The target was a glycosyltransferase from Gilliamella, possibly a single domain of it.

Target sequence: MFNAEDFIESKKTIVNNLVPYCSTLHIALGFDDNYALPAGITILSVINNTPNYNLHFHLFVDKVSNSNIDKFKQLANDKIAITLYTINSTV

Starting minibinder sequence: GYAKVEDFRLKDGAVLRLRLPPPYAYVRPRRDDDDDIYYAVVPFSSDDLSEEKLEAIAEAAEEAAFS

Here is the predicted structure of the unmutated complex.
Amino acid sequence: MFNAEDFIESKKTIVNNLVPYCSTLHIALGFDDNYALPAGITILSVINNTPNYNLHFHLFVDKVSNSNIDKFKQLANDKIAITLYTINSTV
Amino acid sequence: GYAKVEDFRLKDGAVLRLRLPPPYAYVRPRRDDDDDIYYAVVPFSSDDLSEEKLEAIAEAAEEAAFS
């Protein structure tokens, strides 16, 4: 039996200072460290193509390096919120 | 490799455009009447996420968005 509690191990909201008068799009991405760069390309494309929306990225990461995590954290600002979820892809 | 492009039409006529480099992400668009909520999932390595795992991701993101 699949157990979601074992799959999604933790959650941490990095930054959420979104402007309250704009609509927010919520984008979820799941990746490991090998795919962090492709995930980053997708994130930047969304940011560049949707300038009139708040964006809240929900990143479901498995064994992603601290260096790559820090790069994602740097994207957060008053229009971009980031929440990290640690997952165990083996369950 | 070639990127796949997925376009999703928003309520106000704007287009959310996702550029999905290989391996192609699984996208689960979700909308409600007040705001559009969209999901893009980039698959891990050679081990694709099962439907159950993708649903768990979608439910967690929805809970954060609406709570």

All structures and binding outcomes here were computer predictions, not laboratory measurements.

The first candidate carried Ala14Val, in the binder's second strand, and predicted affinity decreased. Alanine had only grazed the target's Tyr53, and with valine the complex could not be modelled reliably. A branched side chain may have been awkward here, but so faint a contact explained little.

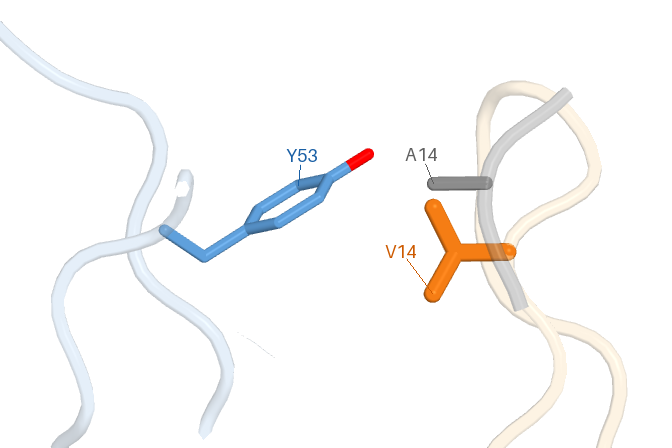
Ala14Val beside target Tyr53, with the old side chain gray, the new one orange and target residues blue. These views use one predicted model apiece and draw its polar contacts as dashes; the text counts only contacts that most of the models share.

Ala61Asn, in the binder's helix, was predicted to weaken binding greatly. Alanine had rested against His58 on a target strand, whereas the asparagine variant had no dependable placement. This face of the helix probably lay too close to the target for a larger, polar group.

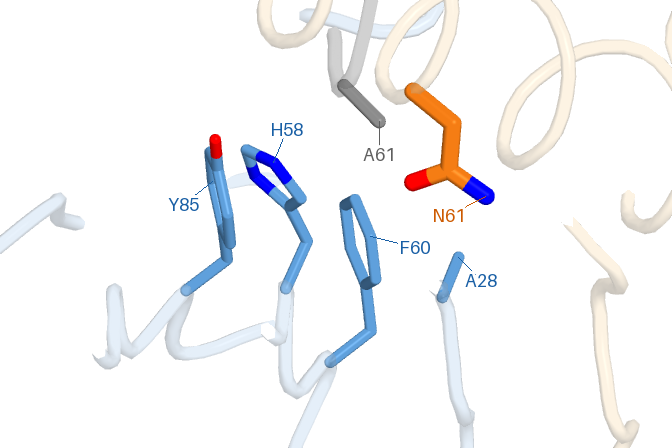
Ala61Asn with target Ala28, His58, Phe60 and Tyr85.

Combining Asp12Glu, Leu18Lys, Tyr38His and Ala61Arg gave a much poorer predicted binder. In the parent sequence, the loop residue Asp12 had hydrogen-bonded to target Tyr53, and Leu18 in the second strand had brushed target Val46. Tyr38, in the fourth strand, had lain against target Leu25 and paired its backbone with His26. The new binding mode was uncertain. Enlarging Ala61 again was a plausible cause, but could not be separated from the other changes.

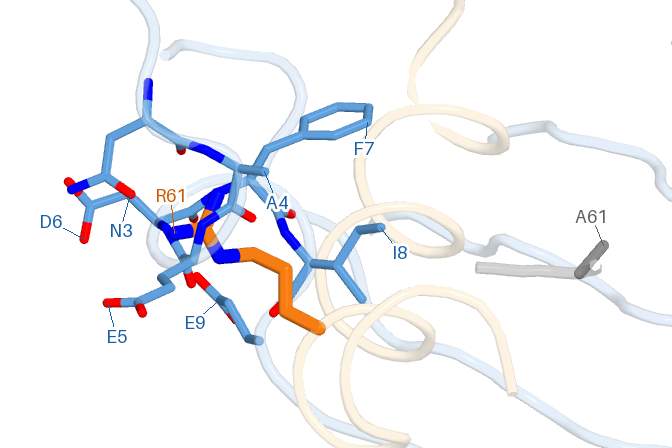
Ala61Arg, overlaid on the parent's pose, with target Asn3 through Glu9.

With Arg19Val, Pro21Phe, Lys53Gln and Ala65Leu together, predicted affinity fell. Arg19, in the second strand, had made a backbone hydrogen bond to target Thr42, and the loop residue Pro21 had sat against target Pro38. In the binder's helix, Lys53 had contacted the target's Phe2 and Phe7 and hydrogen-bonded to its backbone at Ser89 and Val91, while Ala65 had met target His26. No trustworthy complex emerged, and no single change could be blamed.

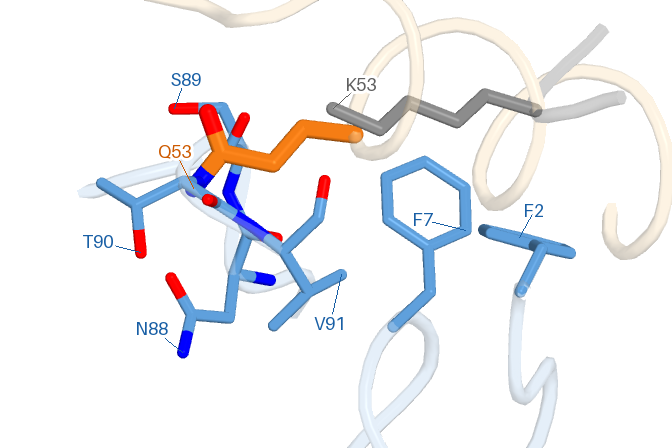
Lys53Gln, overlaid on the parent's pose, with target Phe2, Phe7, Ser89 and Val91.

Ala56Pro was predicted to weaken binding. Alanine had nestled against the target's Phe2 and Phe7, and the proline variant could not be placed with confidence. Proline lacks the amide hydrogen that a helix needs, so it probably distorted the binder's helix at this aromatic patch.

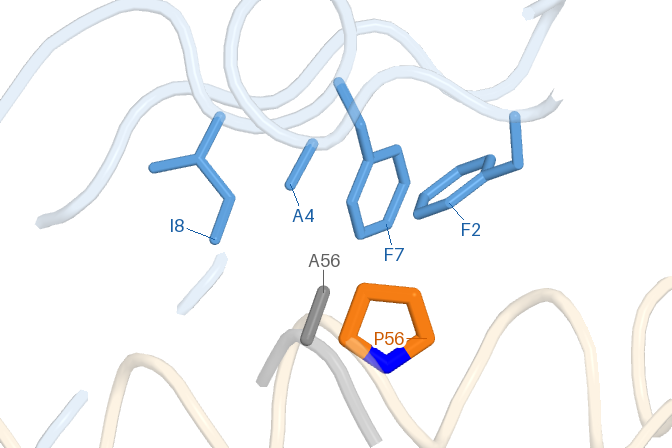
Ala56Pro, overlaid on the parent's pose, with target Phe2, Ala4, Phe7 and Ile8.

Predicted affinity dropped sharply with Ser45Pro, in the loop after the binder's fourth strand. Serine had made only slight contact with target Asp32 and Tyr35, yet its replacement left the docking unresolved. The loop may have needed a small polar residue with an unconstrained backbone.

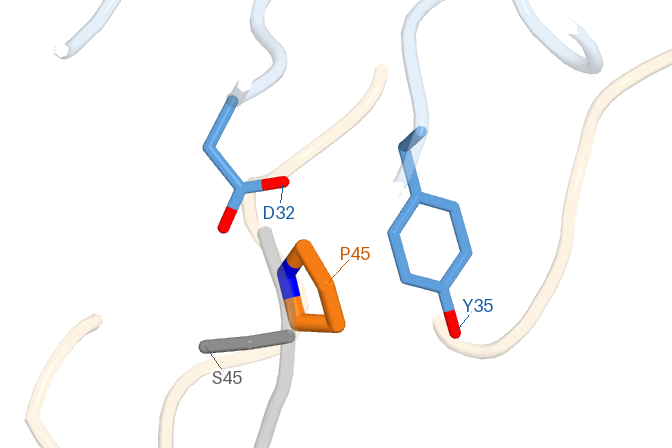
Ser45Pro with target Asp32 and Tyr35.

The candidate with Ala14Glu, Leu18Phe, Asp36Asn and Ile37Asn was a far poorer predicted binder. Ala14 and Leu18 had been marginal contacts. In the loop before the fourth strand, Asp36 had skimmed target Thr24 and Leu25, and Ile37 had leaned on target His26. Losing that nonpolar contact might have mattered, but no reliable structure was available to tell the changes apart.

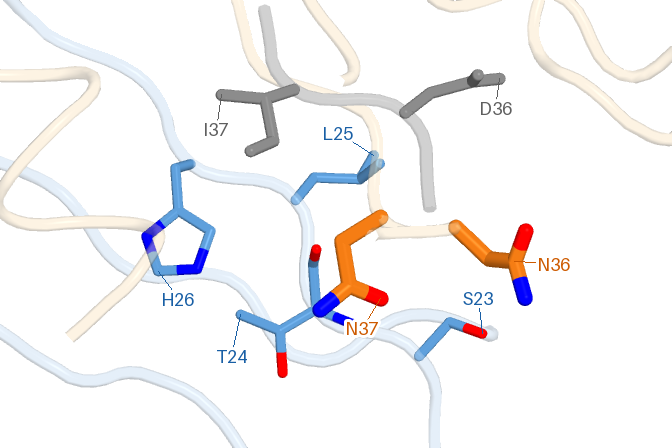
Asp36Asn and Ile37Asn, overlaid on the parent's pose, with target Ser23, Thr24, Leu25 and His26.

Asp12Met lowered predicted affinity. Aspartate had both lain against and hydrogen-bonded to target Tyr53, and with methionine the binder's position was unclear. Since the glutamate-bearing candidate had also fared poorly, this loop position may have required short reach as well as polarity.

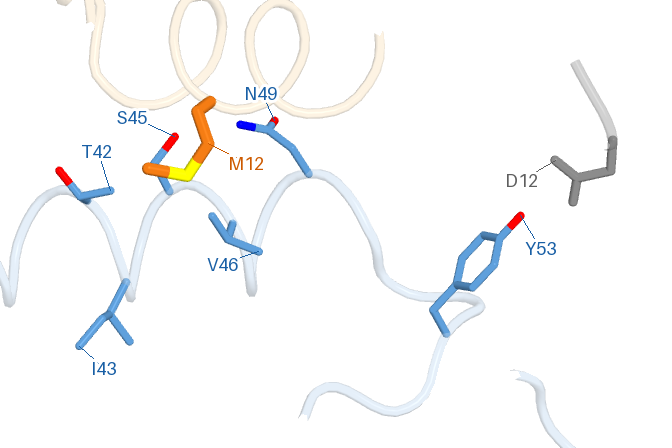
Asp12Met, overlaid on the parent's pose, with target Val46, Asn49 and Tyr53.

Tyr39Leu, in the fourth strand, was predicted to strengthen binding. Tyrosine had scarcely reached target His26 and Ala28, while leucine settled against Ala28. The binder's Val42 gained a backbone hydrogen bond with target Gly30, although Ala40 lost one with target Leu29 and Phe44 left target Ser89. A smaller hydrophobic side chain probably fitted better where the binder's and target's strands paired. This candidate became the parent sequence.

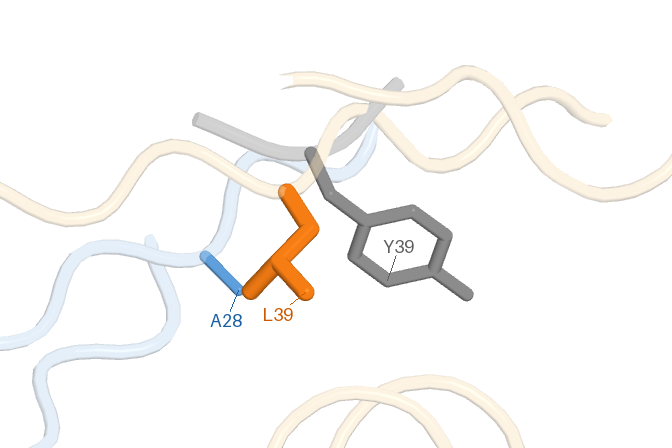
Tyr39Leu with target Ala28.

Leu16Lys, in the second strand, made a poorer predicted binder. Leucine had lain on Val46 of a target helix, but lysine found no lasting partner. The binder's Leu10 also lost target Leu25 and Tyr53, and Asp12 lost its hydrogen bond to Tyr53. New contacts from binder Tyr2 and Ala3 to target Ser45 did not compensate. A charge on this nonpolar surface probably displaced the neighbouring part of the binder.

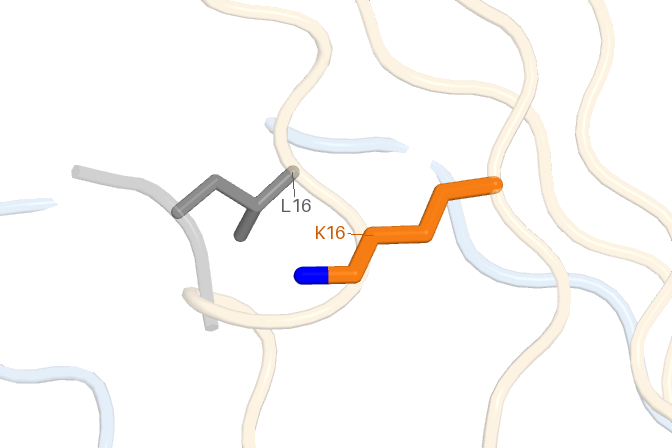
Leu16Lys, with the parent overlaid on the new pose and no target residue near enough to draw.

Predicted affinity decreased with Phe44Val, in the loop after the fourth strand. The phenyl ring had covered target Gly30, Phe31, Asp32 and Ile87, whereas valine only grazed Asp32 and Tyr35. Although binder Arg17 gained a backbone hydrogen bond to target Ser45, valine appeared too small to fill the ring's place.

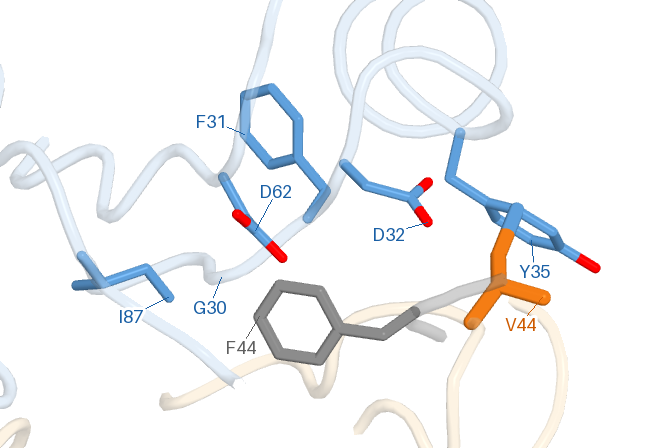
Phe44Val with target Gly30, Phe31, Asp32, Tyr35, Asp62 and Ile87.

Phe44Gly was predicted to weaken binding. The ring's packing gave way to faint contacts with target Phe31, Asp32 and Tyr35, while binder Ala60 picked up target Tyr85. Both replacements suggested that this site needed a large hydrophobic side chain.

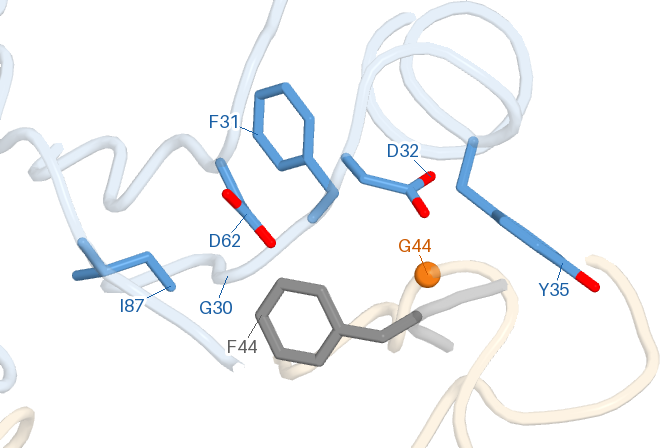
Phe44Gly with target Gly30, Phe31, Asp32, Tyr35, Asp62 and Ile87.

Ala65Leu on its own caused a large fall in predicted affinity. Alanine, near the end of the binder's helix, had fitted against target His26, and the leucine variant had no credible docking. There was probably little spare room, and this change may also have hurt the earlier combination that included it.

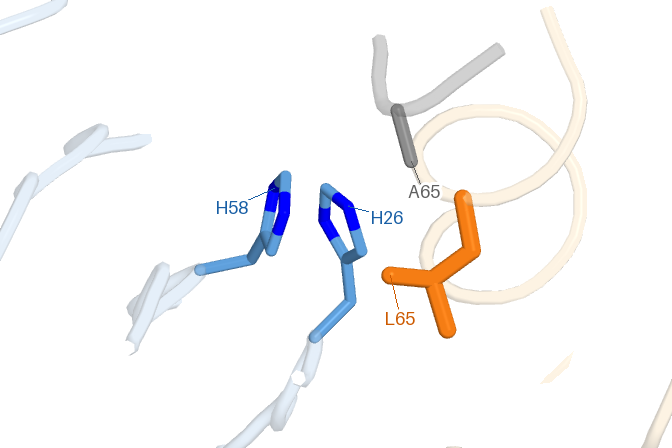
Ala65Leu with target His26 and His58.

With Ser45Glu, predicted affinity fell. In the current parent sequence, this binder serine had hydrogen-bonded to target Asp32 through both backbone and side chain, and had contacted Asn34 and Tyr35. Glutamate kept no consistent contact, and binder Val42 lost its backbone bond to target Gly30. Like proline, glutamate could not supply serine's hydroxyl, and its charge may also have been repelled by Asp32.

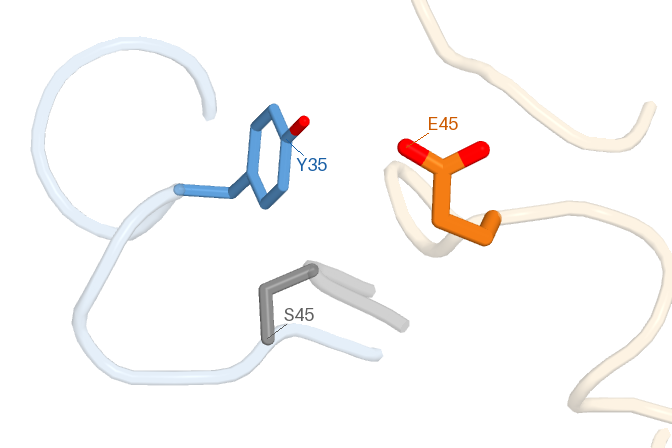
Ser45Glu and target Tyr35, with the parent overlaid on the new pose.

Val15Ile, in the second strand, left predicted affinity essentially unchanged. Valine had brushed target Asn49, and isoleucine brushed both Asn49 and Thr50. The extra carbon seemingly added little at the rim of the interface, and the parent sequence was kept.

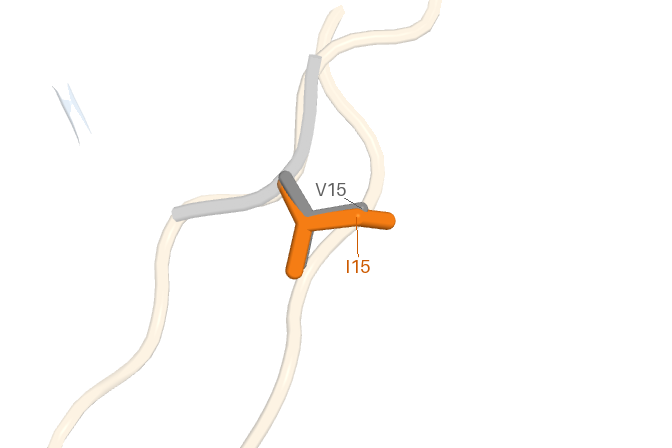
Val15Ile, with no target residue near enough to draw.

Pro43Ile, at the end of the fourth strand, was predicted to strengthen binding greatly. Proline had lightly touched target Tyr35, and isoleucine just as lightly touched Gly30, so the side chain's own contacts did not explain the gain. Elsewhere, binder Arg17 gained a backbone hydrogen bond to target Ser45 and contact with Asn49, and Leu16 replaced Leu10 against target Leu25. Binder Lys53 lost its bond to target Ser89, and Ala56 left target Phe7. Exchanging proline for a strand-favoring residue may have let the binder seat itself better. The change was carried forward.

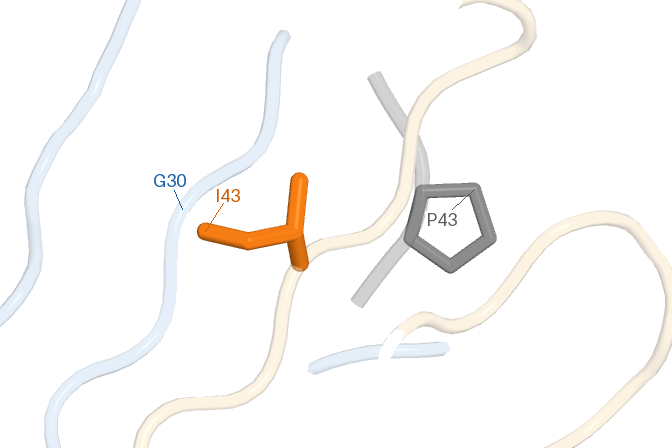
Pro43Ile and target Gly30, with the parent overlaid on the new pose.

Predicted affinity rose when Arg31Tyr, Tyr38Phe, Lys53Gln and Leu54Lys were combined. Binder positions 31, in the third strand, and 54, in the helix, had no persistent target contact before or after. Phe38 kept the backbone pairing with target His26. Gln53 gave up lysine's hydrogen bond to target Val91 but lay against Phe7 as well as Phe2. Binder Leu49 gained target Phe7 and Ser89, and Leu10 took Leu25 back from Leu16. Better coverage of Phe7 might have helped, though no change was isolated and Lys53Gln had also appeared in a poorer combination. All four entered the parent sequence.

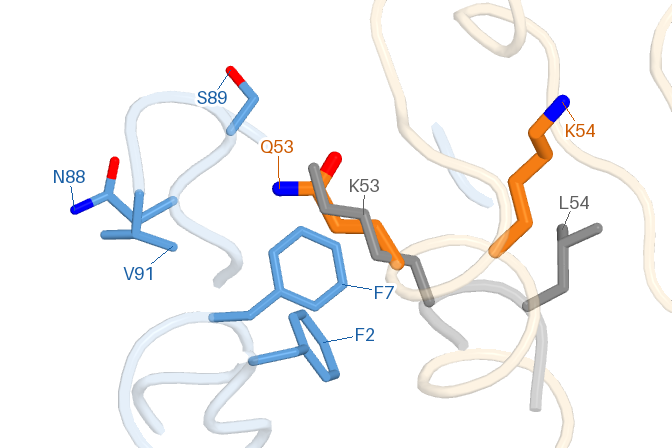
Lys53Gln and Leu54Lys with target Phe2, Phe7, Asn88, Ser89 and Val91.

Leu10Val, Pro21Thr, Leu39Ser and Gln53His together gave a much poorer predicted binder. Val10, in the first strand, still met target Leu25 and Tyr53, and His53 kept target Phe2 and Phe7 while adding Ser89 and a hydrogen bond to Val91. However, Thr21 lost proline's contact with target Ile41 and only grazed Pro38, and Ser39 kept target His26 but lost Ile27. The binder's Phe44, Leu49 and Ala61 lost target Phe31, Ser89 and Phe60, respectively, while Leu16, Val41 and Phe44 gained contacts along the target's strand. Making positions 21 and 39 polar was a plausible but untested cause.

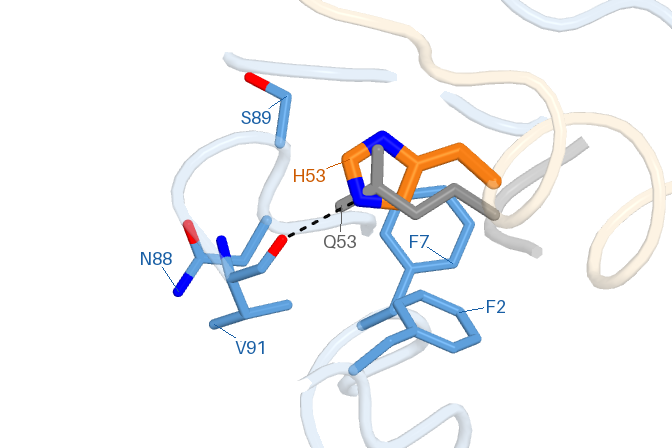
Gln53His with target Phe2, Phe7, Asn88, Ser89 and Val91.

The best design carried Arg31Tyr, Tyr38Phe, Tyr39Leu, Pro43Ile, Lys53Gln and Leu54Lys. It was a far better predicted binder than the start, with a confidently modelled interface.

Final sequence: GYAKVEDFRLKDGAVLRLRLPPPYAYVRPRYDDDDDIFLAVVIFSSDDLSEEQKEAIAEAAEEAAFS

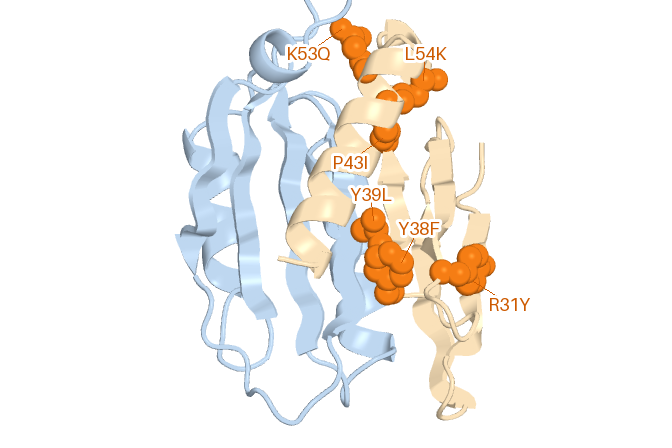
The final complex, with the target pale blue, the binder pale orange and the changed side chains as orange spheres.

Overall, the predictions favored a binder strand whose backbone, at Phe38, Ala40, Val42 and Phe44, paired with target His26, Ala28 and Gly30. Along it, leucine beat tyrosine at 39 and isoleucine beat proline at 43. Position 44 needed a large ring, which finally lay against target Phe31, Tyr35, Pro38 and Ala39, followed by a small polar serine at 45. On one flank, the predictions favored hydrophobic Leu16 against target Val46 and short, polar Asp12 against target Tyr53, with the backbones of Arg17 and Arg19 bonding to the target's helix. On the other, they favored an intact binder helix covering target Phe2, Phe7, Phe60 and His26, with alanines at 56, 61 and 65. The changes to avoid in the binder were bulk at 14, 61 or 65, proline at 45 or 56, a smaller residue at 44, a positive charge at 16, methionine at 12 and a negative charge at 45.